# Designing a minibinder for Mini-ribonuclease 3

Target, Mini-ribonuclease 3: MEKDLIKTLSPLVLAHVGDAYFSLYVRTRLLQVTHNITHLHDLSAKIVSAPAQAKTYHAIENFLTDDERDTFRRGRNAKSHAPRNATITEYHASTGFEALLGDLFLRKDFTRLDEICELAFKEALTWKI

Starting binder: MSEEEKRELEEEIMDAAEDFKDAVAEAFREFKKNGRSSKEVKELAKRAEDLLDFIYERAKELL

Predicted starting complex, target first:
């Protein structure tokens, strides 16, 4: 029962864990798509990019629970200063998505973590990046 | 695919796995500053290592 203690972690720390996990997840899954190292690097870079993560989150957010969307908002709001343009909105959204993944990992909800990662991976692939 | 290309793909996965392990370690240092017991930190670290071992074996099977 460590739910309150994980809430005391900075959302940016959570996002750091989630960023690294999603990068690993995507690269491993791409082995089932291509064995060309250059193609794997190109696809992984696109899928893990802030614009792709933001678009992916918005495509799957209705599948998430209220608590999961709250965790996303904690990460999105961790940088309290929004820039004047929409591309910074994508950076904040990607941080929110990554914070959600990091939170799930540290809570040991590995089944849900992998479900969300797989949904995001498949969504990003439909864009024929 | 050459054996050298296969090794490069394996290294790509293992490098990402090491980055993840490092990220978890940094989260645990922040966790310890908030009074968390060493047993709790060790448990989460062990889970990360078990997951990485599983991913490594799966990657070898795919290559």
């Amino acid at each position: 029962m460590e739910k309150d203690l994980i809430k005391t972690l900075s959302p940016l720390v959570l996002a750091h864990v989630g960023d690294a996990y999603f990068s690993l997840y995507v690269r491993t899954r791409l082995l089932q798509v291509t064995h060309n190292i250059t193609h794997l690097h190109d696809l992984s870079a696109k899928i893990v990019s802030a614009p792709a993560q933001a678009k992916t989150y918005h495509a799957i957010e209705n599948f998430l629970t209220d608590d999961e969307r709250d965790t996303f908002r904690r990460g999105r709001n961790a940088k309290s200063h929004a820039p004047r343009n929409a591309t910074i909105t994508e950076y904040h959204a990607s941080t929110g998505f990554e914070a959600l993944l990091g939170d799930l990992f540290l809570r040991k909800d590995f089944t849900r973590l992998d479900e969300i990662c797989e949904l995001a991976f498949k969504e990003a692939l439909t864009w024929k990046i | 695919m050459s054996e050298e290309e296969k090794r490069e793909l394996e290294e790509e996965i293992m490098d990402a796995a090491e980055d993840f392990k490092d990220a978890v370690a940094e989260a645990f240092r922040e966790f310890k500053k908030n009074g968390r017991s060493s047993k709790e930190v060790k448990e989460l670290a062990k889970r990360a290592e078990d997951l990485l071992d599983f991913i490594y074996e799966r990657a070898k099977e795919l290559l």

Every structure and outcome here is a computational prediction, untested by experiment.

## Variant 1

What happens with E43Y+A48M, two replacements in the binder's second helix?

Prediction: The variant scores below the starting design, which remains the parent sequence. Tyr43 trades a glancing contact with target Lys108 for packing against Leu5. Ala48 rested against target Phe105, whereas Met48 finds no steady partner, a loss that may contribute.

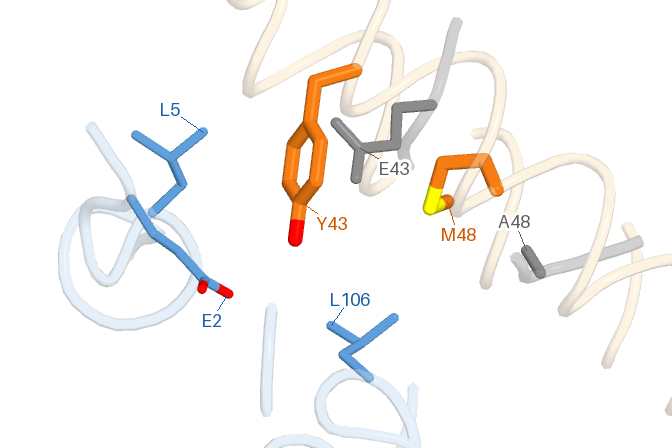
E43Y+A48M near target Glu2, Leu5 and Leu106, with old side chains gray, new ones orange and target residues blue. Dashes in these pictures mark polar contacts in a single prediction; some don't hold up in repeat predictions, and the text doesn't count them.

## Variant 2

How does F31D+L51K fare, putting a charge into each binder helix?

Prediction: It scores about level with the parent sequence and is set aside. Asp31 keeps target Leu9 but loses Leu5. Lys51 retains target Phe105, adds Tyr21 and Phe110, and forms a salt bridge with Asp114. Lysine's long hydrocarbon stem can lie against rings while its tip pairs with an acid, perhaps offsetting the loss.

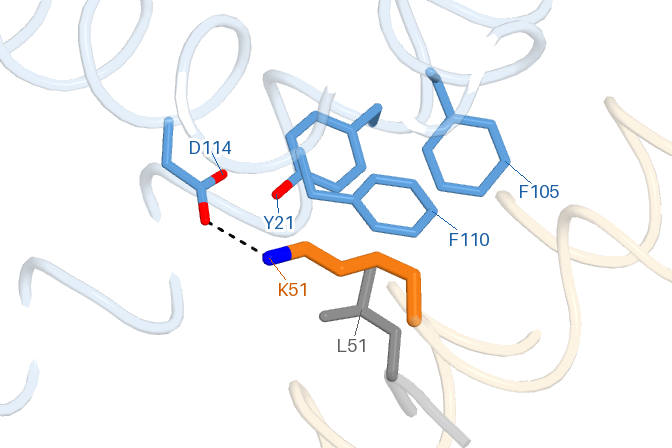
L51K with target Tyr21, Phe105, Phe110 and Asp114.

## Variant 3

And if E12F+R47A removes a charge from each helix?

Prediction: This pair scores above the parent sequence and takes its place. Phe12 gives up glutamate's salt bridge to target Arg27 and hydrogen bond to His41, but still lies against both, along with Ile37 and Leu40, and its backbone hydrogen-bonds to Arg27. Ala47 settles against target Phe110, which arginine only grazed. Either replacement could be responsible.

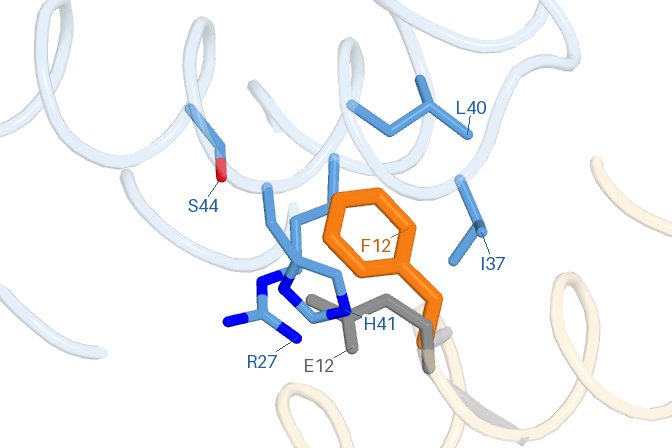
E12F among target Arg27, Ile37, Leu40, His41 and Ser44.

## Variant 4

What does L62H+L63M do at the binder's C-terminus?

Prediction: The score hardly moves, and the parent sequence stays. His62 hydrogen-bonds to target Gln32 but loses leucine's contact with Leu31, while Met63 keeps its own contact with that target residue. This end appears to tolerate some polarity.

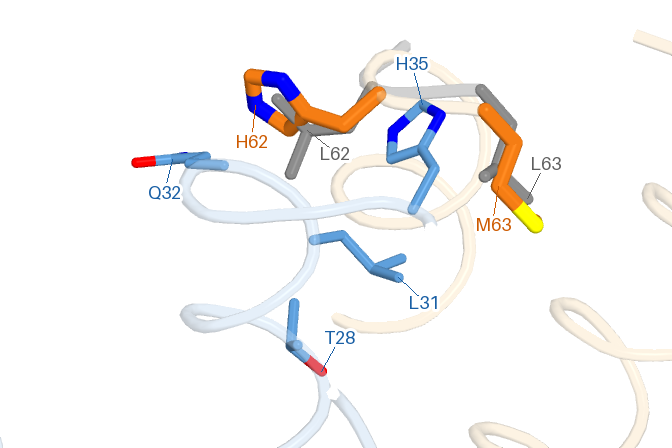
L62H+L63M beside target Thr28, Leu31, Gln32 and His35.

## Variant 5

Where does V24A+E43Q land, shortening one side chain and neutralizing another?

Prediction: It lands about even with the parent sequence and is not kept. In the first helix, Ala24 only brushes target Phe105, where valine made firm contact. Gln43 loses the salt bridge to target Lys108. Neither interaction seems essential.

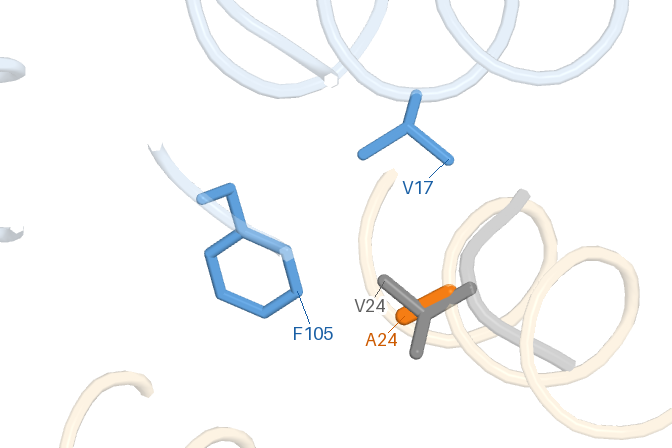
V24A with target Val17 and Phe105.

## Variant 6

What comes of L9Y+A27W, two aromatic replacements in the first helix?

Prediction: The score falls below that of the parent sequence, so both are dropped. Leu9 touched target His35; Tyr9 instead meets Arg27, Leu31, Ile37, Leu40 and His41 and hydrogen-bonds to the Arg27 backbone. Trp27 adds target Leu9, Val13 and Val17 to alanine's contact with Leu106. Elsewhere, binder Phe12 loses target Ile37 and binder Asn34 loses target Thr8. With so much added contact, the decline has no clear explanation.

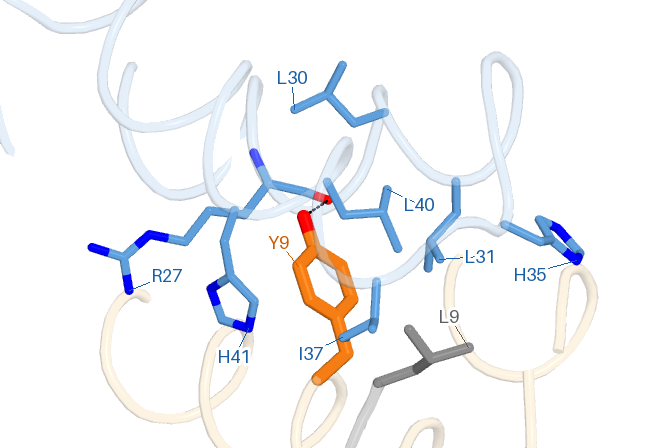
L9Y among target Arg27, Leu31, His35, Ile37, Leu40 and His41.

## Variant 7

How does the binder respond to D19E+A48E, a new glutamate in each helix?

Prediction: It scores much like the parent sequence, which is retained. Binder position 19 skims target Ala20 with either acid. Glu48 has less contact with target Phe105 than alanine had, so loosening this contact alone may not explain variant 1.

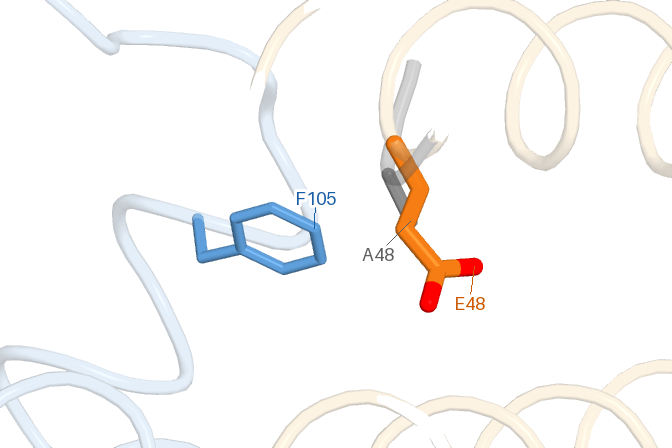
A48E beside target Phe105.

## Variant 8

What if L9A+F12I shrinks two neighbors on the first helix?

Prediction: The variant scores below the parent sequence and is discarded. Ala9 loses target His35. Ile12 still touches target Arg27, but loses the backbone hydrogen bond and the contacts with Ile37, Leu40 and His41. The shorter side chains probably leave this patch poorly covered.

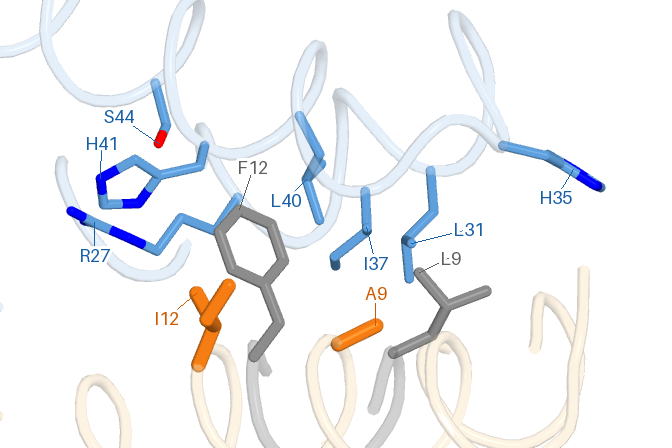
L9A+F12I with target Arg27, His35, Ile37, Leu40 and His41.

## Variant 9

What follows from F12E+S38G, which restores the binder's original residue 12?

Prediction: There is little change in score, and the parent sequence keeps Phe12. Glu12 recovers its salt bridge to target Arg27 and hydrogen bond to His41 while still reaching Ile37 and Leu40. Binder position 38 has no steady contact either way. Both glutamate and phenylalanine seem to suit position 12, hinting that R47A mattered in variant 3, though S38G clouds the comparison.

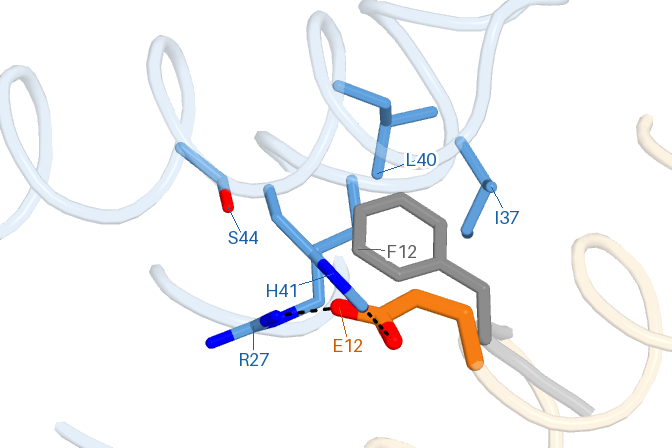
F12E among target Arg27, Ile37, Leu40, His41 and Ser44.

## Variant 10

How does A16G+N34S compare, trimming the middle and end of the first helix?

Prediction: It roughly ties the parent sequence and is left behind. Gly16 only grazes target Leu24, against which alanine's methyl group rested, and Ser34 loses the hydrogen bond to target Thr8. Binder Ala17 now meets target Leu24, possibly compensating.

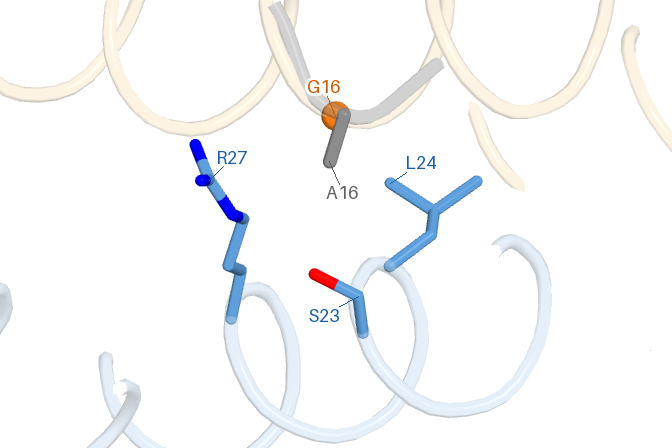
A16G near target Ser23, Leu24 and Arg27.

## Variant 11

What is the effect of E40F+L63M, in the second helix and the tail?

Prediction: The score is about unchanged, and neither replacement is adopted. Glu40 scarcely reached target Leu5, whereas Phe40 lies against Glu2 and Ile6 of the target. Met63 has only light contact with target Leu31. The added packing may be unimportant, or balanced by losses.

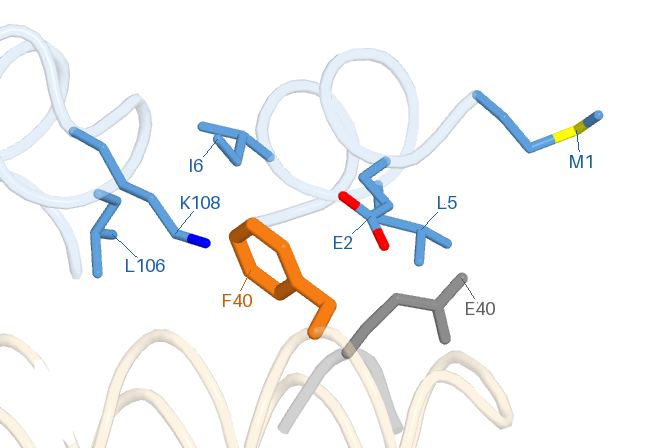
E40F near target Glu2, Leu5, Ile6, Leu106 and Lys108.

## Variant 12

What about D19E+N34E, both in the first helix?

Prediction: On a par with the parent sequence, this variant is not carried forward. Glu19 remains at the fringe of target Ala20, and Glu34 loses the hydrogen bond to target Thr8. As in variant 10, that bond looks dispensable.

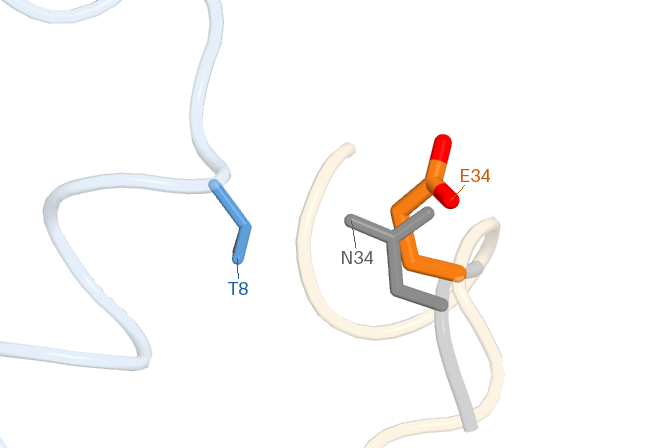
N34E beside target Thr8.

## Variant 13

How does L9Y+R36W do, placing aromatic rings in the first helix and the connecting loop?

Prediction: It scores above the parent sequence, and both replacements are carried forward. Tyr9 exchanges leucine's contact with target His35 for Arg27, Leu31, Ile37 and Leu40, taking over the last two from binder Phe12. It also hydrogen-bonds to the target Arg27 backbone. Trp36 keeps arginine's contact with target Leu5 and adds Ile6, both natural partners for a hydrophobic ring. Since L9Y also appeared in variant 6, the accompanying replacement evidently matters; tyrosine's own contribution is not isolated.

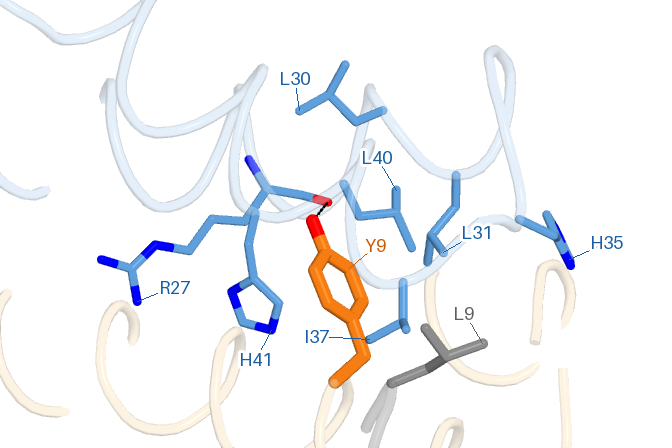
L9Y among target Arg27, Leu31, His35, Ile37 and Leu40.

## Variant 14

What happens when F31W+A59G enlarges a first-helix ring and removes a second-helix methyl group?

Prediction: The result is a score below the parent sequence, which stands. Trp31 keeps target Leu9 but swaps Leu106 for Ile6, and binder Glu26 loses its hydrogen bond to target His16. Gly59, like alanine, only skims target Thr28 and Leu31. The shifted ring or glycine's tendency to destabilize helices could account for the drop.

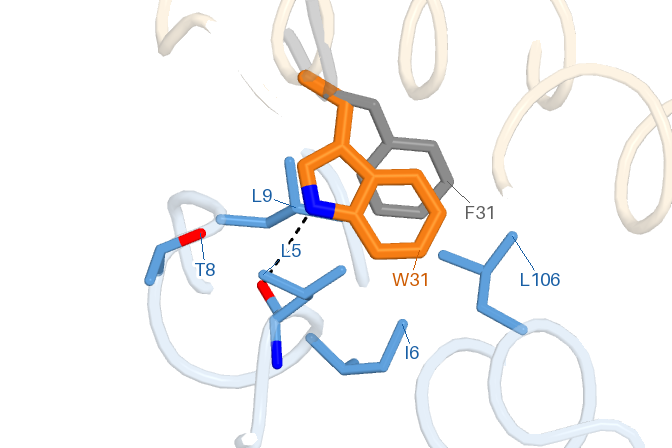
F31W with target Leu5, Ile6, Thr8, Leu9 and Leu106.

## Variant 15

Where does I13T+A47V rank, with one replacement in each helix?

Prediction: It scores below the parent sequence and is rejected. Ile13 lay against target Arg27, which the smaller, more polar Thr13 hardly reaches. Val47 preserves alanine's contact with target Phe110. The contacts point toward position 13, although valine is also less suited to a helix than alanine.

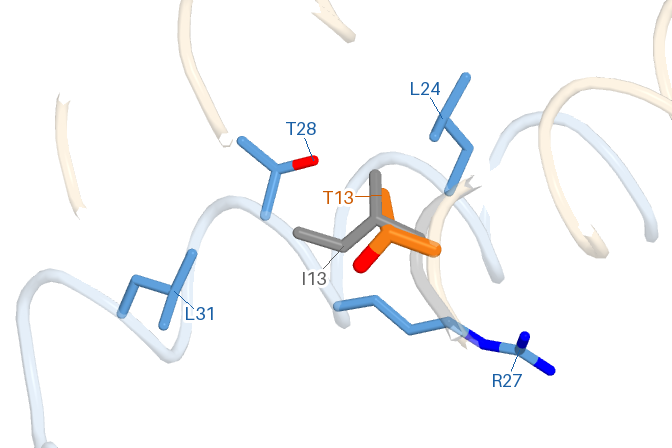
I13T near target Leu24, Arg27, Thr28 and Leu31.

## Variant 16

What does A27I+R58S bring, adding bulk to the first helix and taking it from the second?

Prediction: The score holds roughly steady, so the parent sequence continues. Ile27 retains target Leu106 and adds Val13 and Val17, while binder Phe31 loses Leu106, perhaps an even trade. Ser58 gives up only a faint contact with target Gln32.

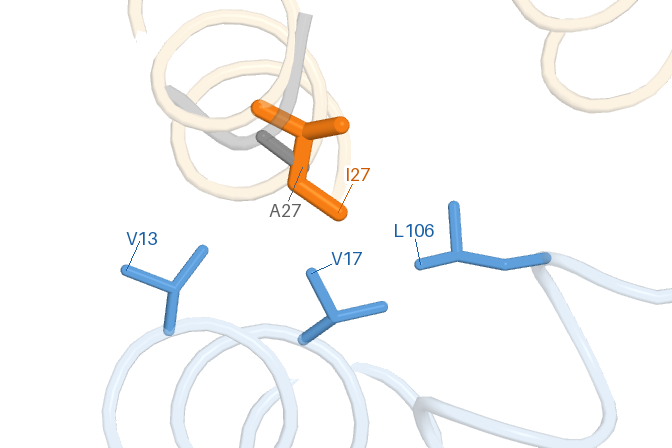
A27I with target Val13, Val17 and Leu106.

## Variant 17

How does I13H+L52E fare, making a hydrophobic position polar in each helix?

Prediction: The pair scores below the parent sequence and is not adopted. His13 meets target Leu24 instead of Arg27, and binder Tyr9 loses target Ile37. Leu52 only brushed target Leu24, and Glu52 has no steady contact, so any harm there may involve the binder's own fold. As in variant 15, losing Ile13 is a plausible but unisolated cause.

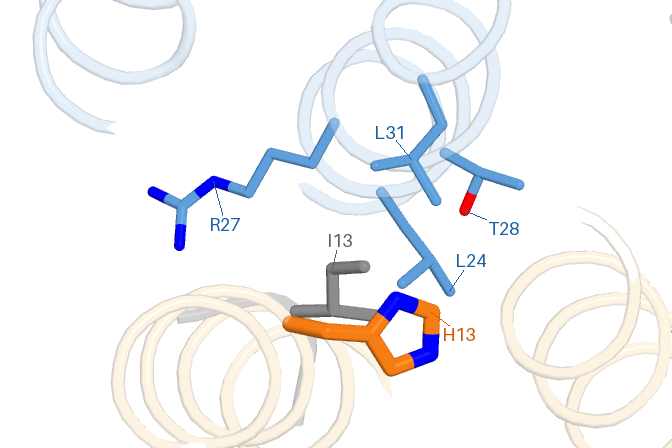
I13H near target Leu24, Arg27, Thr28 and Leu31.

## What this target wants

The best design is variant 13, carrying L9Y+E12F+R36W+R47A. It scores far above the start, with a confidently predicted interface.

Final binder: MSEEEKREYEEFIMDAAEDFKDAVAEAFREFKKNGWSSKEVKELAKAAEDLLDFIYERAKELL

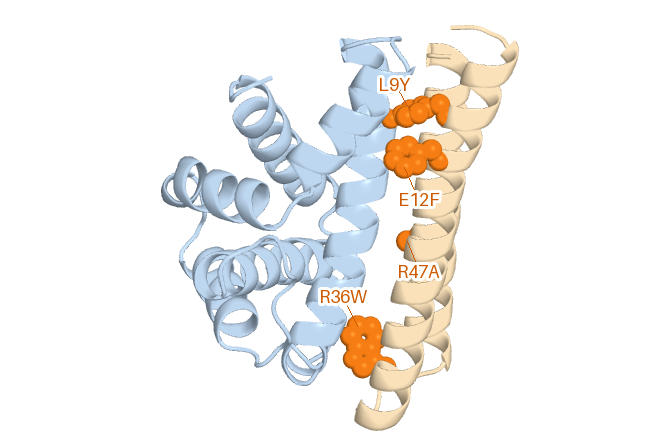
The final complex, with the target pale blue, the binder pale orange and side chains that differ from the start as orange spheres.

The predictions favor substantial side chains over the target patch around Arg27, Leu31, Ile37, Leu40 and His41. The binder supplies Tyr9, Phe12 and a hydrophobic Ile13, though glutamate at 12 does comparably alongside binder Leu9. At the other end, they favor binder Trp36 against target Leu5 and Ile6, with binder Phe31 bridging target Leu9 and Leu106.

Between these ends, binder Phe20, never varied, and Leu51 meet target Tyr21 and Phe105, while a small Ala47 fits against target Phe110. The polar bonds from binder Asn34 and Glu43 appear optional.

Because replacements come in pairs, the warnings are tentative. The predictions disfavor shrinking binder positions 9 and 12 together, as well as variants with a polar residue at 13, tryptophan at 27 or 31, or Tyr43 with Met48. Extra contact alone does not reliably improve the predicted outcome.